# Nanobody mutations at a charged and hydrophobic site on an SH3 domain-containing protein

The site posed a problem of mixed chemistry. Arginines and acidic residues lay among leucines, aromatic rings, exposed backbone and a proline-rich loop, so a binder had to cover nonpolar surface without stranding charged groups away from water. The target was an SH3 domain-containing protein from unclassified Anaerolineae, possibly one domain of it, and the binder was a 122-residue nanobody. Binding was never measured; every structure and outcome here came from a prediction model.

Target sequence: MSRTSSTPQVEITPTSTMGPELPPSPTPPELPEQDFDHGQLVTVFGTGGDGLRLRNAPDLDAAIGFLGLENEVFRVIDGPIDSDGYIWWYLVNPYEGSKSGWAVANYLRSADAP

Starting nanobody: QVQLVESGGGLVQPGGSLRLSCAASGFTISTAIMGWYRQAPGKQRELVARFISDDQTDYADSVKGRFTISGDNAKNTVYLQMNSLKPEDTAVYYCNADGGRLPRLLGDESYWGQGTQVTVSS

This is the structural model for those sequences.
């Protein structure tokens, strides 16, 4: 740079993207906790402030219905589903059922210690 | 190919209104977190508003109550209605799509429009 862009330049527009630099997203745990029980509580963890997308289907191209914030608590209702290279769990906020959706396990951890 | 095209900027007097549009192509806006950012000369770009879904939107404190972000899935377009404009709202406004693709890692796919100028002055 004259390579001042931090956008992945191995793609279609490698040199620069007009716009501000955003903070880098956190690296997810290499081996995420993926063995949750139905009915257990989990928290959003490791998103670095970006939040966890809750989607209408266990699919990266599914519509986003809710963005869960770091440390927000959800109940595991369904899953696991193996899709798009991720393990997905269906989550519902225990206080507001409309705050619900499929989320990848990478940013979830058990809320209750053993 | 993902594209975001902003329109609706211009010169307006204090107290006036503008509606910005961001037409998206190459993806469906409901799969991404859509946002408006702005950058005034000599300042860092700042978040103005985010559209996560019909029921979840965020606003910077400086625009809360004056600006409204909305999405139209049929037109694949996001809007920013700006009311009660002040000189400090003068900036280039950028549309952003924070992609629906995971993982959210370094090199995450985030797309920006070219920007539209908003100038608020007498």
């Amino acid at each position: 740079m004259s390579r001042t862009s931090s956008t992945p330049q191995v793609e279609i527009t490698p040199t620069s993207t007009m716009g501000p630099e955003l903070p880098p997203s956190p690296t997810p745990p290499e081996l995420p906790e993926q063995d949750f029980d139905h009915g257990q509580l989990v928290t959003v963890f490791g998103t670095g402030g970006d939040g966890l997308r809750l989607r209408n289907a266990p699919d990266l191209d599914a519509a986003i219905g809710f963005l869960g914030l770091e440390n927000e608590v959800f109940r595991v209702i369904d899953g696991p589903i193996d899709s798009d290279g991720y393990i997905w769990w269906y989550l519902v906020n225990p206080y507001e059922g409309s705050k619900s959706g499929w989320a990848v396990a990478n940013y979830l951890r058990s809320a209750d210690a053993p | 190919q993902v594209q975001l095209v902003e329109s609706g900027g211009g010169l307006v007097q204090p107290g006036g209104s503008l509606r910005l549009s961001c037409a998206a192509s190459g993806f469906t806006i409901s799969t991404a977190i859509m946002g408006w950012y702005r950058q005034a000369p000599g300042k860092q770009r700042e978040l103005v508003a985010r559209f996560i879904s019909d029921d979840q939107t965020d606003y910077a404190d400086s625009v809360k109550g004056r600006f409204t972000i909305s999405g139209d899935n049929a037109k694949n377009t996001v809007y920013l209605q700006m009311n009660s404009l002040k000189p400090e709202d003068t900036a280039v406004y950028y549309c952003n799509a924070d992609g629906g693709r995971l993982p959210r890692l370094l090199g995450d796919e985030s797309y920006w429009g070219q920007g539209t100028q908003v100038t608020v002055s007498s």

Numbering is sequential along each chain, without an antibody scheme. A script applied each set of nanobody mutations to the baseline, the best design up to that point.

## 1. Q56I + R104G

Q56 in CDR2 lay against target F66 and L67 and hydrogen-bonded to the L67 backbone. R104 in CDR3 formed a salt bridge with target D50, near the like charge of target R53. Replacing both gave a large predicted loss, and the baseline stayed. The model could not place the nanobody reliably. Isoleucine has no side-chain hydrogen bonding and glycine no charge, so either mutation may have removed an anchor.

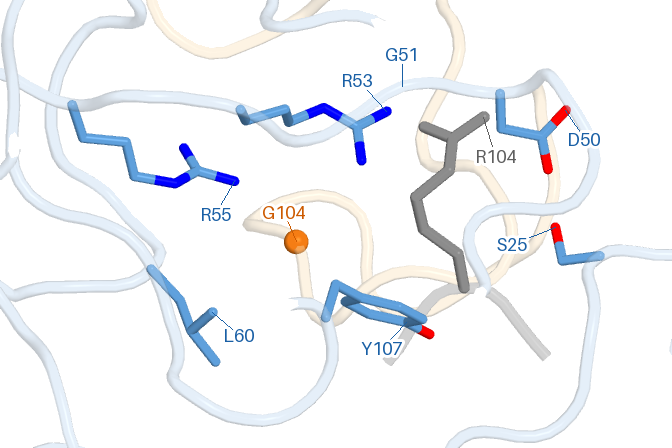
R104G near target D50, R53 and R55, with the old side chain gray, the new one orange and target residues blue. Dashes in these pictures mark polar contacts in a single prediction; the text counts only contacts that most of the models share.

## 2. D98W + G99Y

In CDR3, D98 paired with target R53, which G99 only grazed. The aromatic pair came out behind in the prediction and was dropped. W98 made a backbone hydrogen bond to R53, while Y99 found no stable partner. In the shifted pose, binder R101 reached target D61 and D84, but binder L102 left target Y86 and V104. The new salt bridges apparently did not repay the lost charge pair and hydrophobic contact.

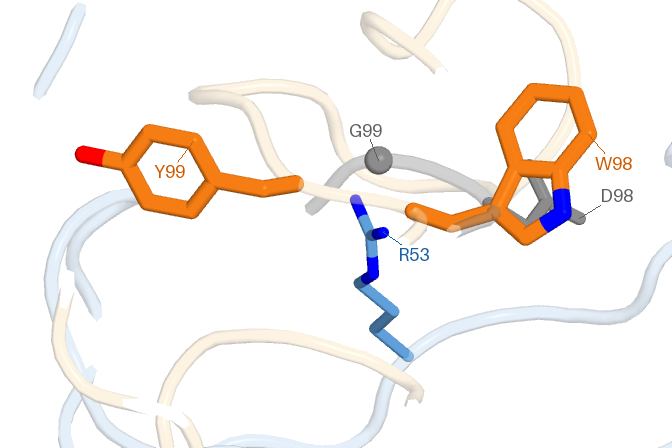
D98W + G99Y beside target R53.

## 3. T31A + G100D

T31 in CDR1 rested on target D61, and G100 in CDR3 hydrogen-bonded to target R55 through its backbone. This design was superior by the score and became the baseline. A31 kept the D61 contact and added a backbone hydrogen bond to R55, while D100 formed a salt bridge with R55 and touched target L60. The pose moved, and binder R101 replaced R104 as the partner of target D50. Fuller engagement of R55 plausibly explained the gain, although neither mutation was tested alone.

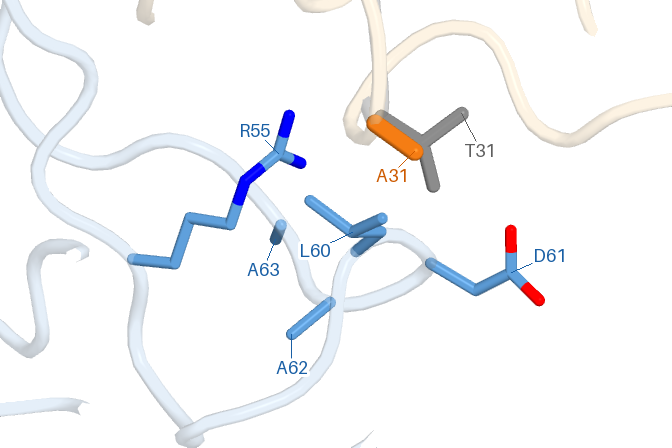
T31A with target R55, L60 and D61.

## 4. S53K + G99S

S53 in CDR2 hydrogen-bonded to the backbone of target G65, and G99 used its own backbone to bond to target R53. The pair was expected to hurt severely and was not kept. No dependable binding mode emerged. Lysine may have been too long for the serine's position, or serine may have disturbed a loop shape that needed glycine.

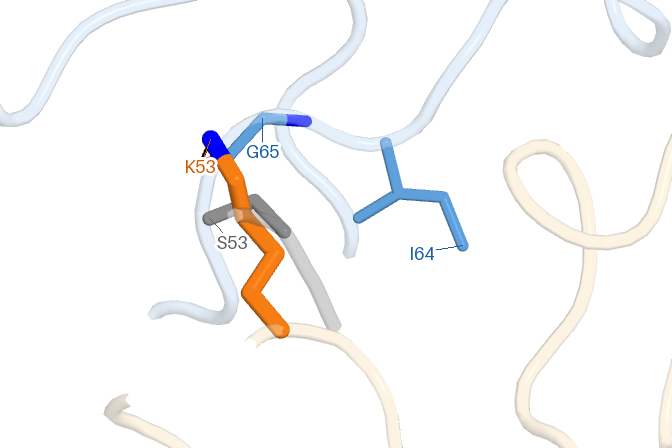
S53K near target I64 and G65.

## 5. D100N + L102I

D100 paired with target R55 and touched L60, while L102, also in CDR3, lay against target Y86, V104, N106 and Y107. These conservative mutations were inferior by the score, leaving the baseline in place. In a shifted pose, N100 made only a backbone hydrogen bond to target R53, and I102 touched target L52, V104 and Y107. Asparagine resembles aspartate but is neutral, so the missing salt bridge was a likely cost, possibly compounded by losing the Y86 contact.

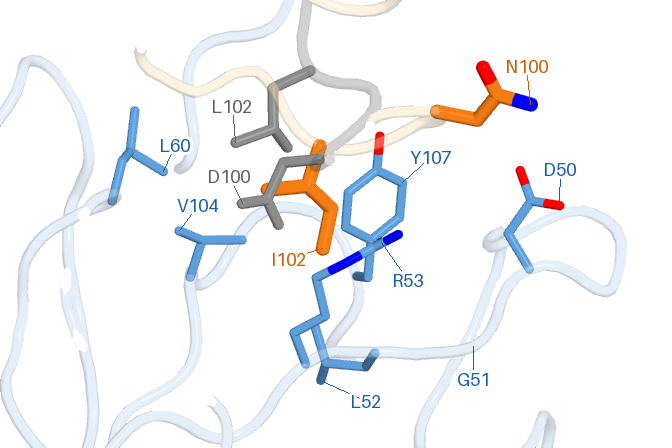
D100N + L102I among target L52, R53, V104 and Y107.

## 6. A31Y + I33D

A31 contacted target R55 and D61, and I33, also in CDR1, sat against target R53 and L67. The design fell far behind in the prediction and was set aside. Its position on the target was uncertain. Aspartate might have paired with R53, but it would also have put a charge against a leucine, and tyrosine added considerable bulk nearby.

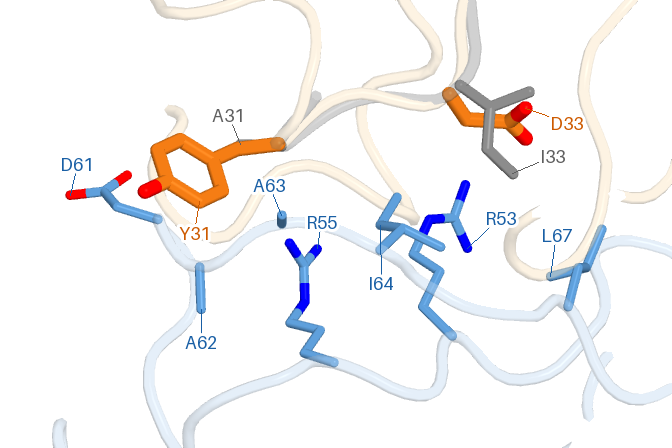
A31Y + I33D near target R53, R55, D61 and L67.

## 7. D100E + L105R

D100 held the salt bridge to target R55, and both it and L105 in CDR3 touched target L60. The result was a predicted gain, and both mutations entered the baseline. E100 kept the salt bridge and lay along target R53, whereas R105 only brushed target Y86. As the pose adjusted, binder L102 picked up L60 and left target Y107. Glutamate's extra methylene may have suited the space between the arginines, though R105 could also have contributed.

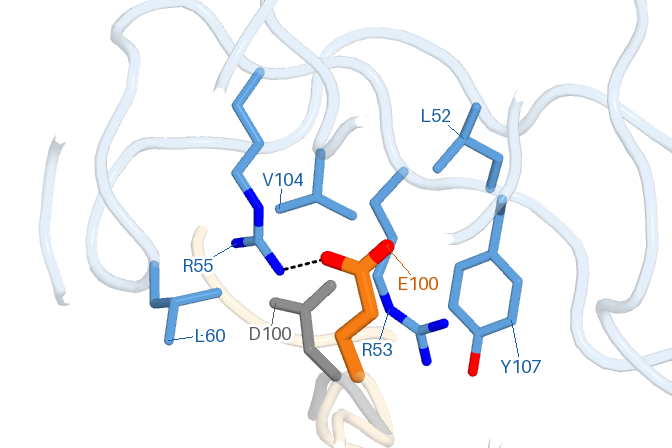
D100E with target R53, R55 and L60.

## 8. S30V + R101P

S30 in CDR1 touched target A63 and made a backbone-to-backbone hydrogen bond with I64. R101 in CDR3 contacted target S25, paired with D50 and bonded through its backbone to Y107. The design was far inferior by the score and was discarded. V30 preserved the serine's contacts, and P101 kept the Y107 bond but lost the salt bridge. Binder L102 and P103 lost target L60 and P28, respectively, suggesting that proline's rigid ring reshaped CDR3.

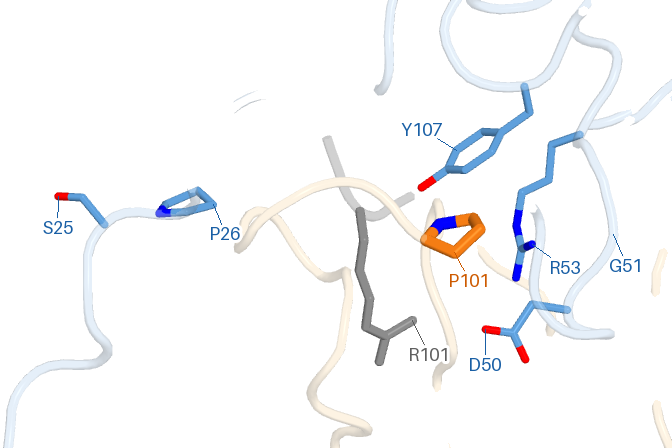
R101P with target S25, D50, R53 and Y107.

## 9. A31P + R104N

A31 made its backbone hydrogen bond to target R55, and R104 now paired with target E30. A large predicted loss followed, so the baseline held. The model settled on no trustworthy complex. Proline restricts the backbone and lacks an amide hydrogen, while asparagine cannot form a salt bridge; either could have been responsible.

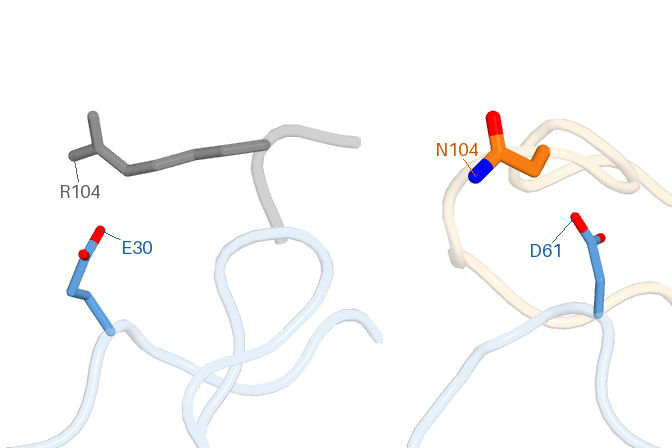
R104N with target E30 and D61.

## 10. L102Y + R105A

L102 nestled among target L60, Y86, V104 and N106, while R105 had only marginal contact with Y86. The mutations came out far behind in the prediction and were not retained. Y102 moved to target P26, A105 skimmed target P29, and binder R101 lost its bonds to target D50 and Y107. The tyrosine was probably too large for the leucine's site and displaced the loop, although R105A was not tested separately.

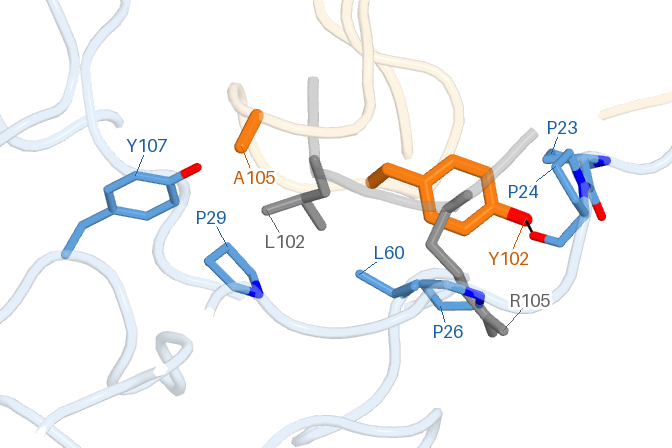
L102Y + R105A near target P26, P29, L60 and Y107.

## 11. S30Y

S30 touched target A63 and bonded to the I64 backbone. Tyrosine left the score essentially unchanged and was not adopted. Y30 kept both interactions and also reached target A62, with some movement of the pose. The hydrogen bond here used only backbone atoms, which probably explained the tolerance for a much larger side chain.

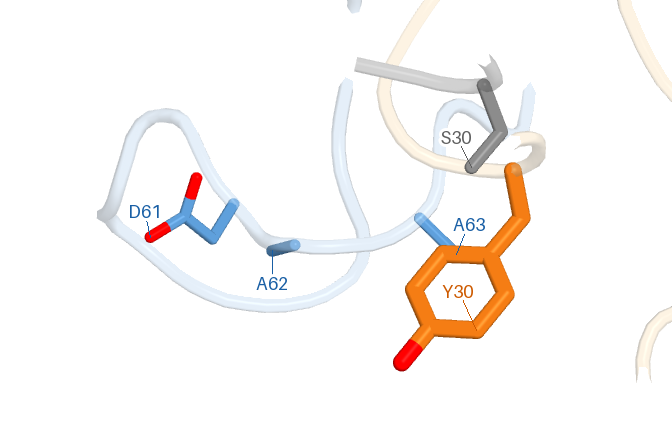
S30Y beside target D61, A62 and A63.

## 12. A32Y

A32 in CDR1 made only glancing contact with target I64. The mutation was expected to help, and it joined the baseline. Y32 had no more contact than the alanine, so its own interactions did not explain the gain. The pose shifted, however: binder E100 bonded to the backbone of target R53, and binder R105 made a backbone hydrogen bond to target Y86. The ring may have acted indirectly by positioning the loops.

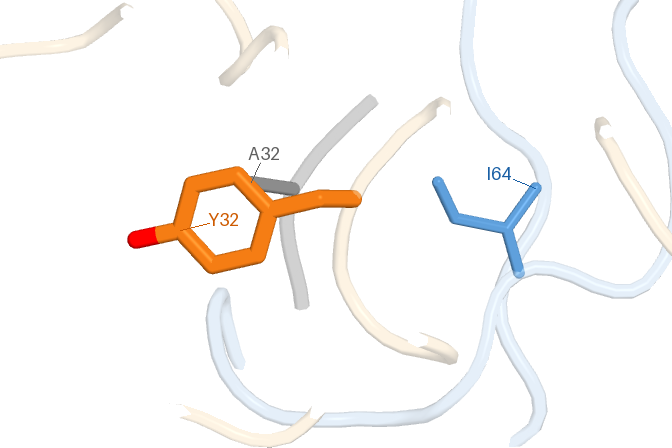
A32Y beside target I64.

## 13. S53T + R101V

S53 touched and hydrogen-bonded to target G65, while R101 engaged target S25, D50 and Y107. The prediction came out about level, and the baseline was kept. T53 lost the hydrogen bond but still touched G65. V101 lost the D50 salt bridge, retained S25 and the Y107 bond, and reached target P28. Neither lost interaction therefore seemed essential, and the earlier R101P design probably suffered from more than a missing charge.

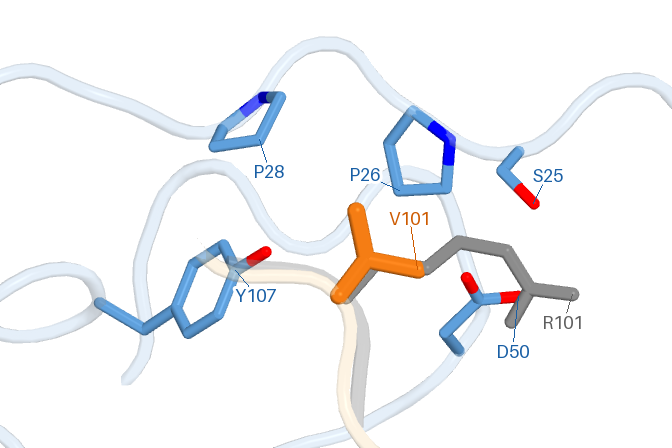
R101V with target S25, P28, D50 and Y107.

## 14. I33D + P103L

I33 lay against target R53 and L67. P103 in CDR3 touched target T27, P28 and E30 and made a backbone hydrogen bond to Y86. By the score, this design was far inferior, and it went no further. No reliable placement was found. As in design 6, aspartate at position 33 was suspect, but losing the proline could also have loosened CDR3.

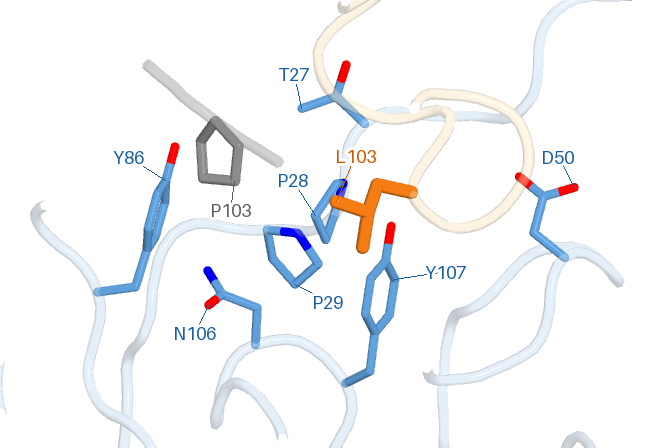
P103L near target T27, P28 and Y86.

## 15. I52R

I52 in CDR2 made a hydrophobic contact with target L67. Arginine produced a predicted loss and was not carried forward. R52 touched target F66, L67 and L69, hydrogen-bonded to the L67 backbone and paired with target E72. However, the shifted pose pulled binder S53 off target G65 and binder Q56 off F66, and brought binder D98 near the like charge of target D50. These costs apparently outweighed the richer local contacts.

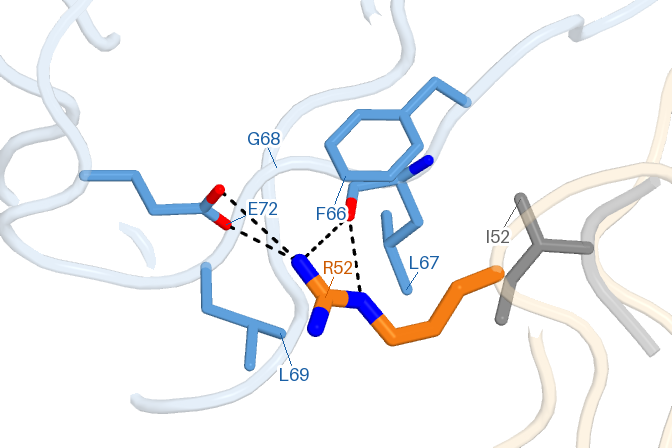
I52R with target F66, L67, L69 and E72.

## 16. A31Y + I52F

A31 contacted target R55 and D61, and I52 rested on target L67. The enlarged pair came out behind in the prediction, so the baseline remained. Y31 kept the alanine's contacts and added target A62 and A63, while F52 still touched L67. Binder S53 lost target G65, and binder E100 lost its hydrogen bond to target R53. Added bulk at either position may have nudged the nanobody out of register.

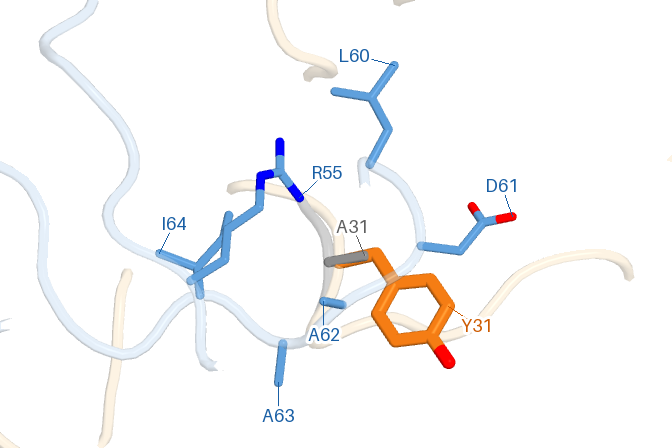
A31Y with target R55, D61, A62 and A63.

## 17. I33R + R104N

I33 touched target R53 and L67, while R104 paired with target E30 and bonded to the G85 backbone. The combination was expected to hurt greatly and was dropped. The model gave no credible docking. R33 would have placed a positive charge beside R53, and N104 would have removed the pairing with E30; their effects could not be separated.

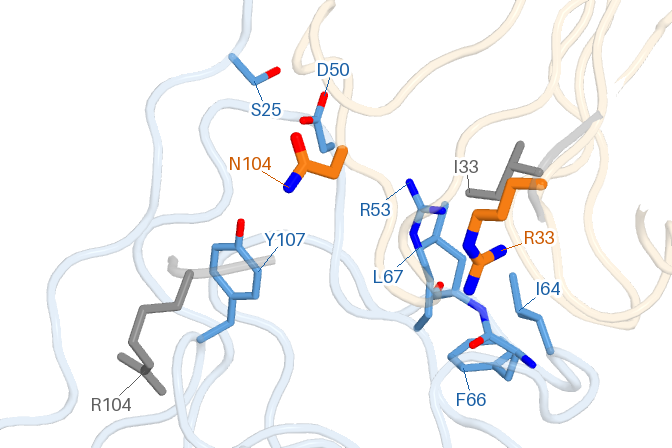
I33R + R104N with target D50, R53 and L67.

## 18. E100G + L102Y

E100 engaged target R53 and R55, and L102 lay among target L60, Y86, V104 and N106. The design was inferior by the score and left the baseline unchanged. G100 scarcely reached R53, Y102 moved to target P28 and Y107, and binder R105 lost its bond to target Y86. The loss plausibly reflected both the missing acid and, as in design 10, a ring that did not fit the leucine's site.

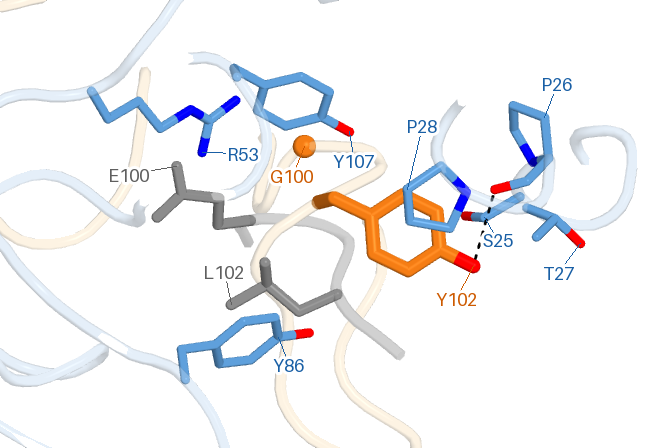
E100G + L102Y with target P28, R53, Y86 and Y107.

## What the target favors

Design 12 was the best overall. It carried T31A + A32Y + G100E + L105R, had a confidently modelled interface and was far superior to the start by the score.

Final nanobody: QVQLVESGGGLVQPGGSLRLSCAASGFTISAYIMGWYRQAPGKQRELVARFISDDQTDYADSVKGRFTISGDNAKNTVYLQMNSLKPEDTAVYYCNADGERLPRRLGDESYWGQGTQVTVSS

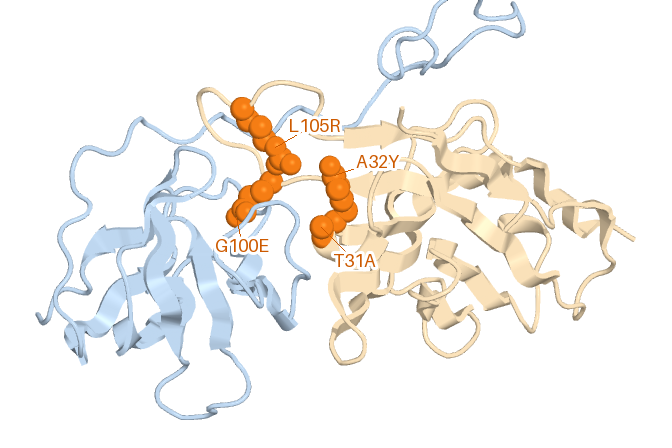
The final complex, with the target pale blue, the binder pale orange and side chains that differ from the start as orange spheres.

The predictions favored acidic binder residues at positions 98 and 100, facing target R53 and R55, and leucine at 102 against target L60, Y86, V104 and N106. Binder P103 and R104 held the target's proline-rich loop, with the arginine pairing with E30. Around target G65 to L67, the favored arrangement was hydrophobic I33 and I52 beside hydrogen-bonding S53 and Q56. A small residue at binder position 31 and tyrosine at 32 were also favored, while position 30 tolerated tyrosine, and 53 and 101 together tolerated threonine and valine.

The predictions argued against charge at binder position 33, loss of the acids at 98 or 100, replacement of R104, bulk at 31, 52, 53 or 102, and proline at 31 or 101. Most of these cautions came from paired mutations and remain inferences. Extra contacts were not expected to help when they displaced those already holding the interface together.